# A nanobody against an oyster sulfhydryl light chain

The starting design was a nanobody that lay across a largely helical face of the sulfhydryl light chain from Ostreidae, the oysters.

Target sequence: MANKLVKTEAAWEKFFEKADVNSDGSVSIDELKHILTVEYNQKLSDREIAEMFRDIDKNGDGQITKEEFLSEMMKTERKTAVKEAFQKIDKSGDGKLQKAEVAAAMRDIGHFTEEEIDKMIKKADKNNDGVIDLEEFEKEVY

Starting nanobody: EVQLVESGGGVVQPGGSLRLSCVASRINFLLHTMAWYRQTPGNQRDWLATINFPLDTDYADSVKGRFTVSRDNAKNTVYLQMNSLRPEDTALYYCRDFNKDYWGQGTLVTVSS

The predicted pose of the binder on its target:
């Protein structure tokens, strides 16, 4: 079964490949404007395009590599997937989960190695009481 | 200033329908992940539905099949179509932009006979 993150990443990758018209592995602001205007029929101002581009082009060099693009886009998608998964297992609705429940949910999401899961949980359970607050987890580990 | 403004809340009988709107100003959310939440008194906000580019949607089990999220990019607006409403759907409904972590002020939905 494909999970949501795998499908979402594939969709963003397809978007990047379309934007990268010359297939050089990076996207300029002009290429971003072109794909949004032509393929997605969006009438965006130069300011709006520049803001979108700047949000992704963190080093400010005027080019967005595929790796930079996917990394930035998938931060939000991973955050939303974690939120959605935790709500499904948080039966009390108080936003507090046992460490083992958090680990199991993260394995089920995918896109996290066991090392990443252990590190994130350890960082979030700073008082070592075995209870993870969802809001704290979001702010401090990713 | 950036704002998300929800509207369309109101009072409706069980089995009824409402369509909520969330209009974003001063930002463009085309490439953002947008979501709907709801909150009852004394509880945390519960996630309901998510929509991201390119129109990938997901729903909480409690609303799947009854609620539909959509958007109109030309109007910078996200919608929540709520059908087959139940008294337990009574809540304050919020729009969220996950990329910028913005929240709207909420719109109240009351389902009662």
């Amino acid at each position: 079964m494909a999970n949501k993150l795998v499908k979402t990443e594939a969709a963003w990758e397809k978007f990047f490949e379309k934007a990268d018209v010359n297939s050089d592995g990076s996207v300029s602001i002009d290429e971003l404007k072109h794909i949004l205007t032509v393929e997605y029929n969006q009438k965006l101002s130069d300011r709006e395009i520049a803001e979108m581009f700047r949000d992704i082009d963190k080093n400010g060099d005027g080019q967005i590599t595929k790796e930079e693009f996917l990394s930035e886009m998938m931060k939000t998608e991973r955050k939303t997937a974690v939120k959605e998964a935790f709500q499904k297992i948080d039966k009390s609705g108080d936003g507090k989960l046992q460490k083992a429940e958090v680990a199991a949910a993260m394995r089920d999401i995918g896109h996290f190695t066991e090392e990443e899961i252990d590190k994130m949980i350890k960082k979030a359970d700073k008082n070592n009481d075995g209870v993870i607050d969802l809001e704290e987890f979001e702010k401090e580990v990713y | 200033e950036v704002q998300l403004v929800e509207s369309g809340g109101g009072v409706v009988q069980p089995g009824g329908s409402l369509r909520l709107s969330c209009v974003a100003s001063r930002i463009n959310f085309l490439l953002h992940t947008m979501a709907w939440y709801r909150q009852t008194p004394g509880n945390q906000r519960d996630w309901l539905a998510t929509i991201n580019f390119p129109l990938d949607t997901d729903y909480a089990d409690s609303v799947k099949g009854r609620f539909t999220v959509s958007r109109d990019n030309a109007k910078n607006t996200v919608y929540l179509q709520m059908n087959s409403l139940r008294p337990e759907d009574t809540a304050l409904y919020y729009c969220r932009d996950f990329n910028k972590d913005y929240w709207g002020q909420g719109t109240l939905v009351t389902v009662s006979s």

All structures were modelled, and every change in affinity was judged from a computed interface, with nothing measured. Numbering runs sequentially along each chain and follows no antibody scheme.

Leu30 and Leu31 of CDR1 and Phe53 of CDR2 covered a greasy patch formed by target Trp12, Phe15, Leu36, Tyr40 and Met52. Binder Thr33 and Asn52 hydrogen-bonded to target Glu77, while CDR3 rested on the helix carrying target Thr76, Lys79 and Thr80. Each design was compared with the parent sequence, meaning the best one up to that point.

## The CDR2 flank and the CDR3 tip

Asp58Gly, in CDR2, decreased predicted affinity. The aspartate had leaned on target Lys4, though close to the like charge of target Glu84. The variant could not be placed reliably, so it is only an inference that losing the side chain cost more than relieving the repulsion gained.

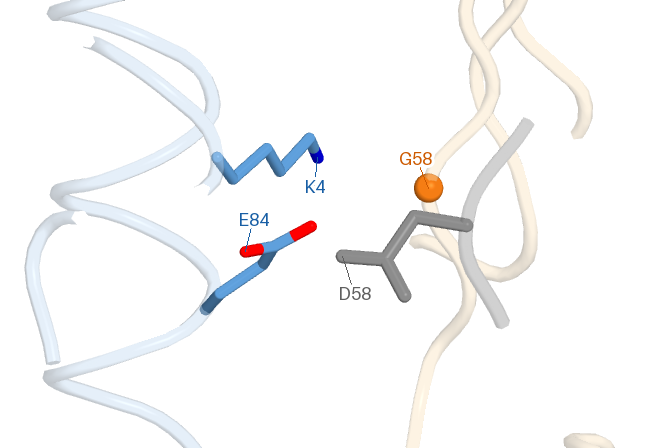
Asp58Gly beside target Lys4 and Glu84, with the old side chain gray, the new residue orange and target residues blue. In every panel, a dashed line is a polar contact in that particular model; the discussion ignores those that don't recur across predictions.

Phe98Asn, in CDR3, left predicted affinity about the same. The ring had rested against target Thr76, Lys79 and Thr80, whereas asparagine reached only Thr76. The nanobody shifted and its Leu30 met target Leu44, perhaps offsetting the loss.

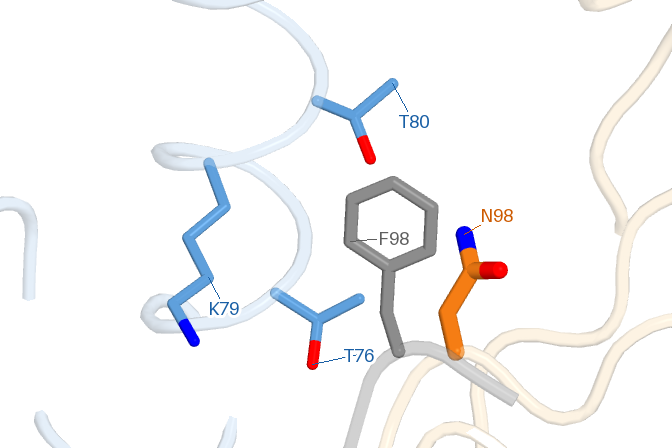
Phe98Asn with target Thr76, Lys79 and Thr80.

## The middle of CDR2

Pairing Asn52Asp in CDR2 with Asp101Ser in CDR3 decreased predicted affinity sharply. Asn52 had hydrogen-bonded to target Glu77, which an aspartate would probably repel, and Asp101 had no lasting contact. No trustworthy pose emerged, and the two edits could not be separated.

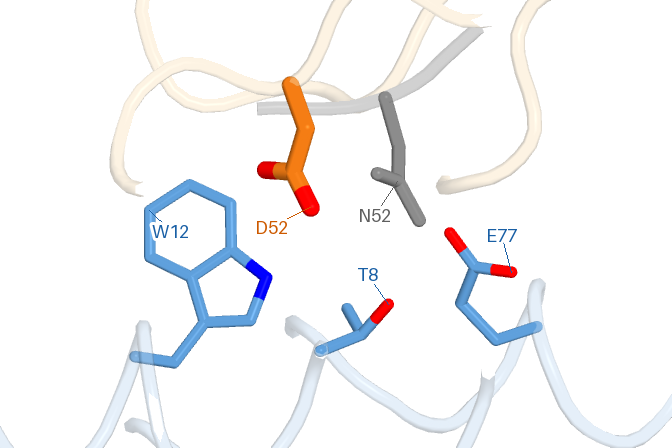
Asn52Asp near target Thr8, Trp12 and Glu77.

Predicted affinity also fell steeply with Phe53Trp and Asp101Trp. Binder Phe53 had nestled among target Trp12, Phe15 and Tyr40, where an indole may be too large. The variant's placement was uncertain, however, and the edit at 101 may have contributed.

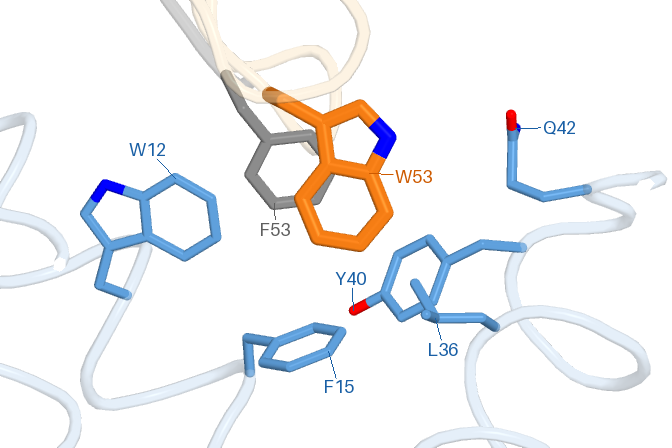
Phe53Trp among target Trp12, Phe15, Leu36, Tyr40 and Gln42.

Leu55Gly, in CDR2, produced a large increase in predicted affinity and entered the parent sequence. Neither residue touched the target consistently, so the contacts offered no explanation. Glycine may have let the loop turn more comfortably, since it tolerates backbone angles that strain leucine.

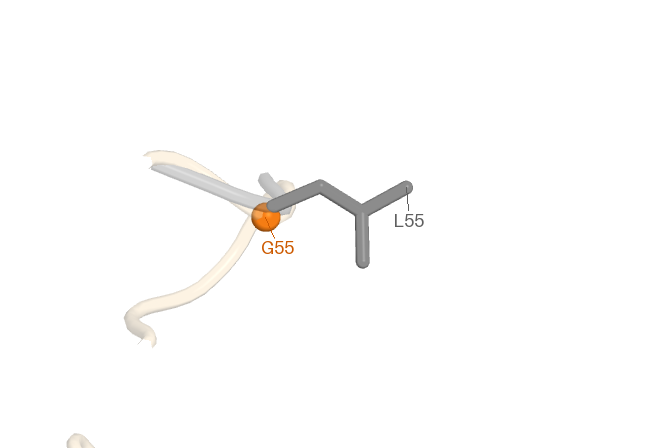
Leu55Gly, with the old binder laid onto the new pose and no target residue near enough to draw.

## The hydrophobic patch and its margins

The CDR1 edits Leu31Tyr and Thr33Ile together brought a large decrease in predicted affinity. Tyrosine kept the leucine's contacts with target Trp12 and Met52, reached target Met73 and hydrogen-bonded to target Asp55. Isoleucine lay against target Thr76, Glu77 and Thr80, where threonine had only grazed Glu77 in this parent. Binder Trp47 gained a backbone hydrogen bond to target Gln87, but binder Asn28 left target Met52. The added contacts did not explain the drop, though crowding or covering a carboxylate with hydrocarbon might.

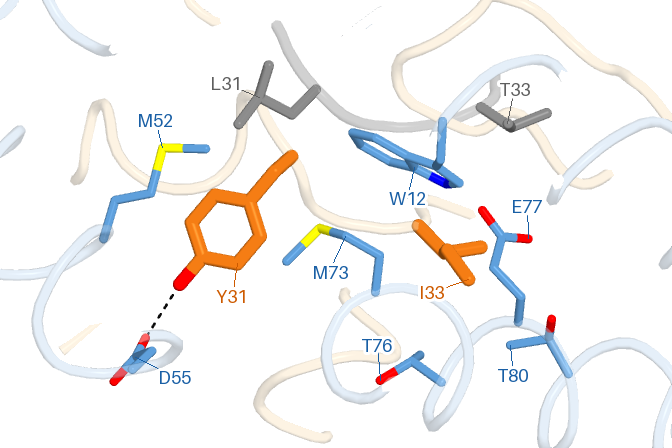
Leu31Tyr and Thr33Ile with target Trp12, Met52, Asp55, Met73, Thr76, Glu77 and Thr80.

With Leu31Met and, in CDR2, Pro54Thr, predicted affinity decreased. Position 31 still touched target Trp12 and Met52, and position 54 still touched target Ala11. The unchanged partners left the cause open: methionine's flexibility or threonine's polarity could each have been a cost.

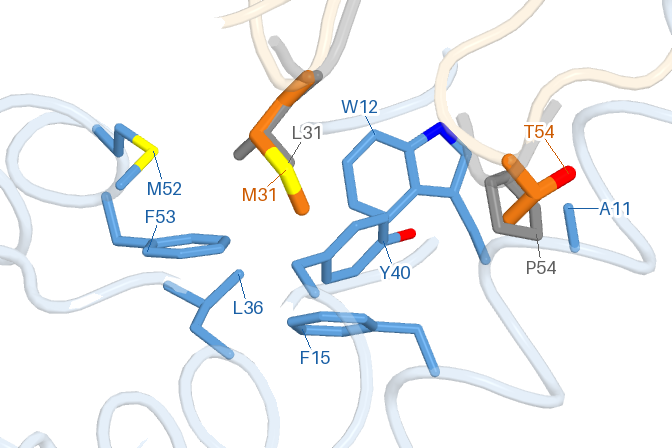
Leu31Met and Pro54Thr near target Ala11, Trp12, Phe15, Tyr40 and Met52.

## Around target Thr80 and Ala11

Phe98Asp made no appreciable difference to predicted affinity, and the parent sequence kept its phenylalanine. A hydrogen bond to target Thr80 replaced the ring's packing there, and binder Trp47 gained a backbone hydrogen bond to target Gln87. The polar contacts apparently made up for the ring.

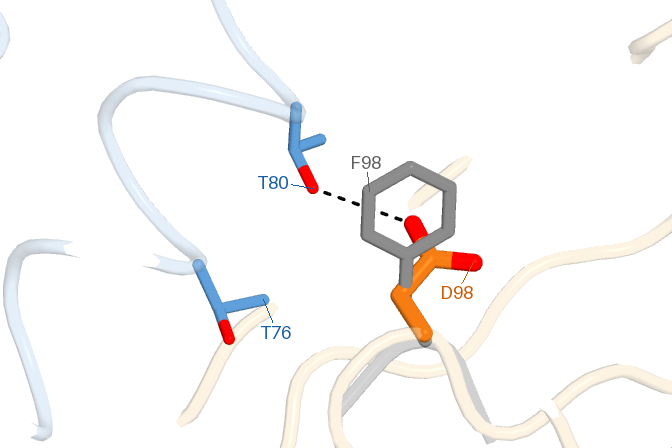
Phe98Asp with target Thr76 and Thr80, the old binder laid onto the new pose.

Pro54Lys decreased predicted affinity greatly and left no dependable pose. Proline had sat on the methyl group of target Ala11. A charged side chain plausibly suited that nonpolar spot poorly, especially with target Lys14 nearby.

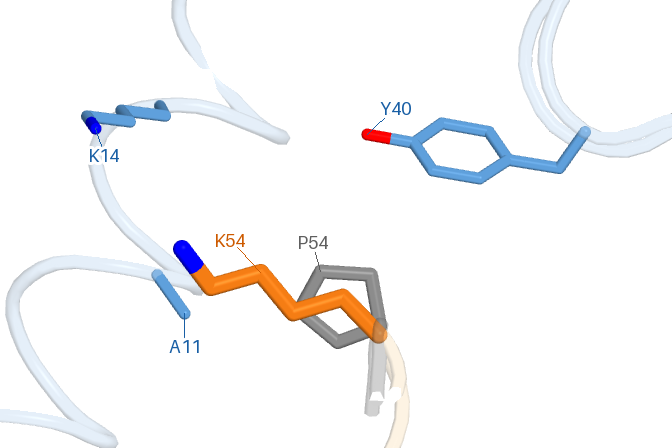
Pro54Lys laid onto the earlier pose, near target Ala11, Lys14 and Tyr40.

A large decrease in predicted affinity followed Asn52Phe with Asp101Glu. In this parent, Asn52 only brushed target Thr8 and Asp101 made no stable contact. The variant did not settle convincingly on the target. A ring may have fitted badly in the polar space near target Glu77, although the edit at 101 again clouded the cause.

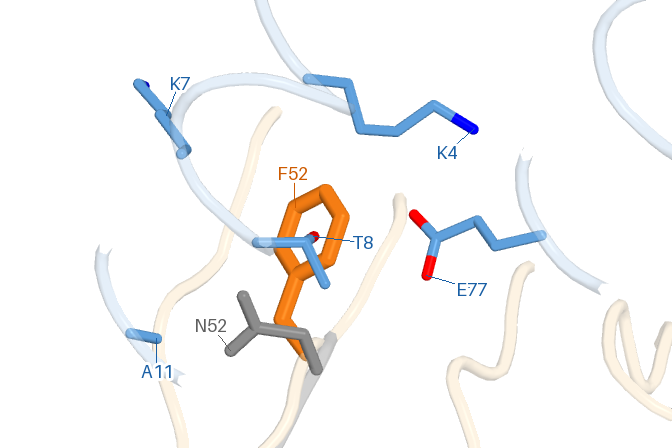
Asn52Phe laid onto the earlier pose, near target Lys4, Lys7, Thr8, Ala11 and Glu77.

Phe98His increased predicted affinity and was carried forward. Histidine packed against target Thr80, as phenylalanine had, and also hydrogen-bonded to it. Offering both probably gave it the advantage over phenylalanine and aspartate, which had each offered one.

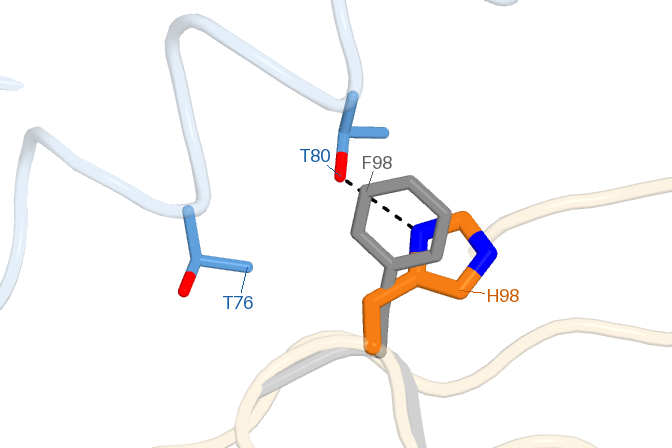
Phe98His with target Thr76 and Thr80, the old binder laid onto the new pose.

## The first target helix and the CDR1 edge

Predicted affinity rose with Pro54Phe and Asp58Thr, and both joined the parent sequence. Phenylalanine extended the contact at 54 from target Ala11 onto Trp12. Asp58 had formed salt bridges with target Lys4 and Lys88 while pressed against target Glu84. Threonine gave up those bridges but hydrogen-bonded to Lys4 and stayed against Glu84 without repulsion, which glycine could not have done. Elsewhere, binder Asn28 gained a hydrogen bond to target Glu48 and binder Asn52 lost one to target Glu77. The benefit belonged to the pair.

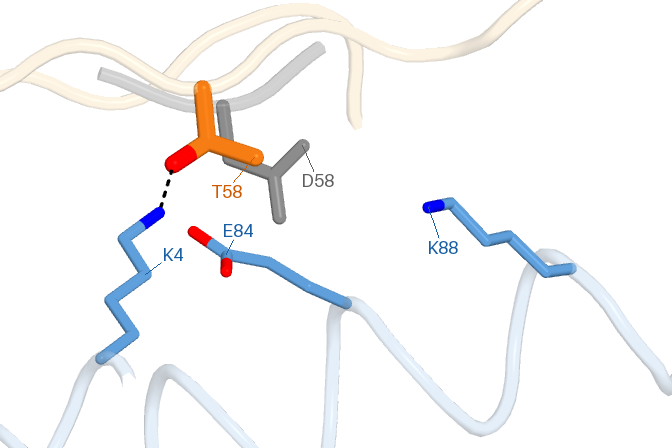
Asp58Thr with target Lys4, Glu84 and Lys88.

Phe54Leu then decreased predicted affinity. Leucine still touched target Ala11 and Trp12, and binder Asn52 recovered its hydrogen bond to target Glu77. With the same partners for both side chains, the likely distinction was the broad aromatic face that phenylalanine presented.

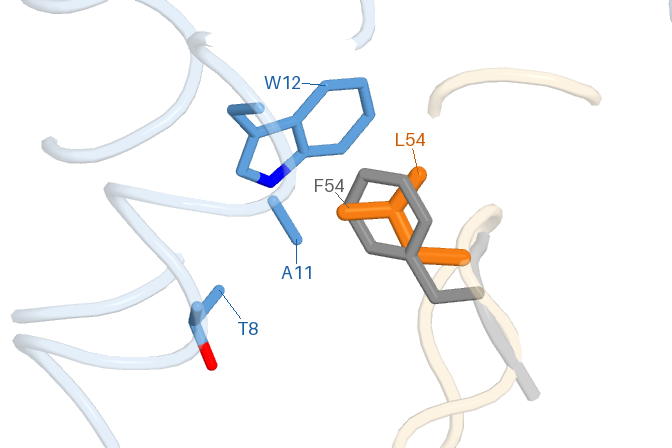
Phe54Leu with target Thr8, Ala11 and Trp12.

Predicted affinity was essentially unchanged by Asn28Ser in CDR1, so asparagine stayed. It had hydrogen-bonded to target Glu48 and rested on Glu48 and Met52, while serine merely skimmed these and target Leu44. Binder Leu31 picked up target Phe15, so either that compensated or the edge contacts mattered little.

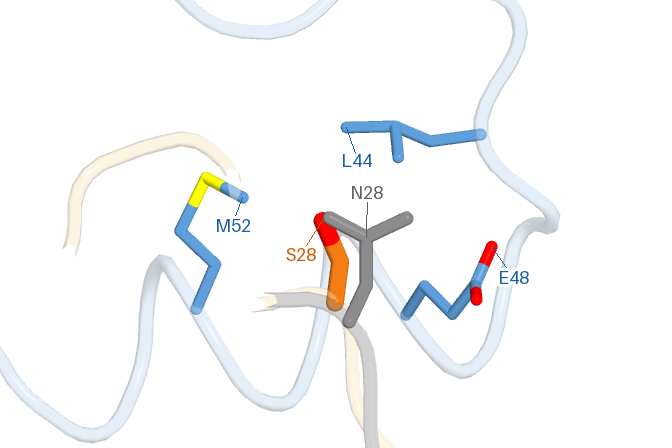
Asn28Ser with target Leu44, Glu48 and Met52.

## Around target Lys83

His98Asp with Lys100Asn, both in CDR3, increased predicted affinity and became the parent sequence. Asp98 traded histidine's hold on target Thr80 for a salt bridge to target Lys83, despite approaching target Glu138. Asn100 had no persistent partner, whereas lysine had paired with target Asp55. Binder Thr33 and Tyr37 gained hydrogen bonds to target Thr76 and Lys83 respectively, while binder Leu31 left target Trp12, and hydrogen bonds to target Glu84 and Gln87 disappeared.

Aspartate at 98 had earlier only matched phenylalanine, so context evidently mattered. Releasing the link to target Asp55 may have let CDR3 settle toward Lys83, but the CDR2 edits also separated the two designs.

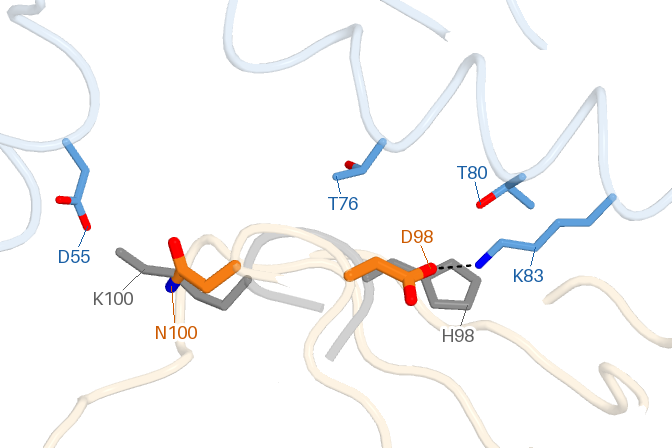
His98Asp and Lys100Asn with target Asp55, Thr76, Thr80 and Lys83.

Thr50Glu and Thr57Glu, in CDR2, decreased predicted affinity. Glu50 kept threonine's packing on target Thr80, hydrogen-bonded to it and formed a salt bridge with target Lys83. However, position 57 lost its backbone hydrogen bond to target Lys4, and binder Thr33 no longer packed against target Thr76. Those losses, or the added negative charge near an acidic target, may have outweighed the bridge.

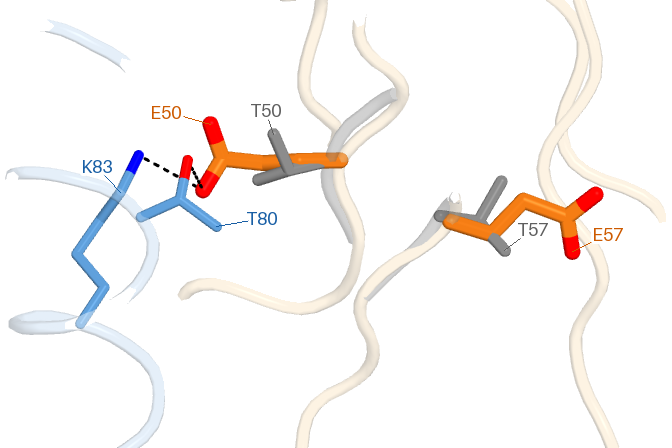
Thr50Glu and Thr57Glu, with target Thr80 and Lys83 drawn.

## Back at the hydrophobic patch

Combining Leu31Lys with Thr50Ile decreased predicted affinity severely. Lysine abandoned the leucine's contact with target Met52 and scarcely reached target Asp55, while isoleucine extended the packing at 50 from target Thr80 to Lys83. Binder Asn28 lost its grip on target Glu48 and Met52, although binder Arg26 paired with target Glu51. A charge at the greasy patch probably dislodged CDR1, but the isoleucine could not be ruled out.

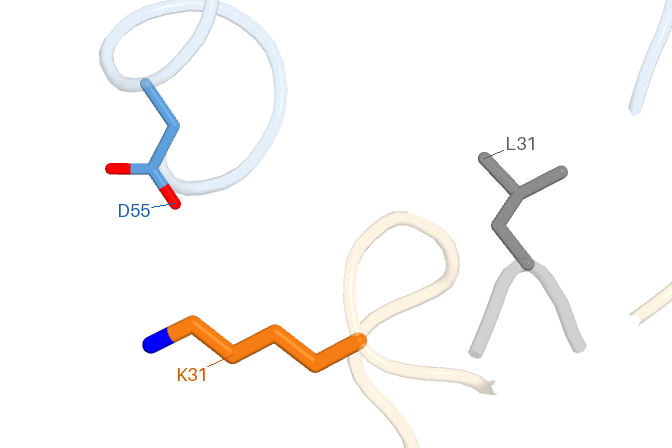
Leu31Lys near target Asp55, the old binder laid onto the new pose.

Predicted affinity went down with Phe53Tyr and the CDR3 edit Arg96Leu. Tyrosine retained target Trp12 and Phe15 but lost Tyr40, and binder Leu30 came away from target Leu36 and Leu44. Leucine at 96 removed a repulsion with target Lys83, along with a salt bridge to target Glu138. Binder Asn28, Leu31 and Asp98 found new packing, but apparently too little to repay the disturbed patch or the missing bridge.

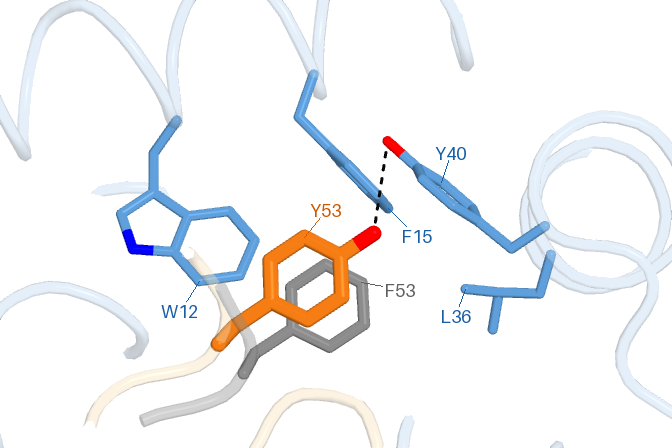
Phe53Tyr among target Trp12, Phe15, Leu36 and Tyr40.

## The resulting interface

The best design overall carried Pro54Phe, Leu55Gly, Asp58Thr, Phe98Asp and Lys100Asn. Its predicted affinity was far above that of the starting design, and its interface was modelled with confidence.

Final nanobody: EVQLVESGGGVVQPGGSLRLSCVASRINFLLHTMAWYRQTPGNQRDWLATINFFGDTTYADSVKGRFTVSRDNAKNTVYLQMNSLRPEDTALYYCRDDNNDYWGQGTLVTVSS

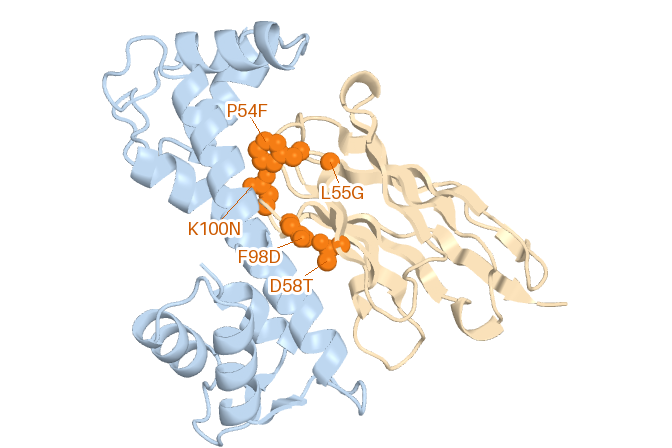
The final complex, with the target pale blue, the binder pale orange and the side chains that differ from the start as orange spheres.

The predictions favored nonpolar cover for the target's hydrophobic patch: binder Leu30 and Leu31 around target Met52, Phe53 against target Trp12, Phe15 and Tyr40, and an aromatic ring at 54 over target Ala11 and Trp12. Glycine at 55 gave the largest predicted gain from a single edit, possibly through loop shape.

Around that core, they favored compact polar residues: binder Thr33 at target Thr76, Asn52 at target Glu77, and Thr58 between target Lys4 and Glu84. Position 98 accepted varied chemistry, doing well with histidine at target Thr80 and, alongside Asn100, with aspartate at target Lys83. Binder Arg45 and Arg96 supplied positive charges for target Glu135 and Glu138.

The predictions argued against lysine at 54 and glycine at 58. Less certainly, because the edits came in pairs, they disfavored replacing Leu31, Thr50 or Asn52, or enlarging Phe53. Extra contacts were not enough to raise predicted affinity when they came with a loosened hold by CDR1 and CDR2.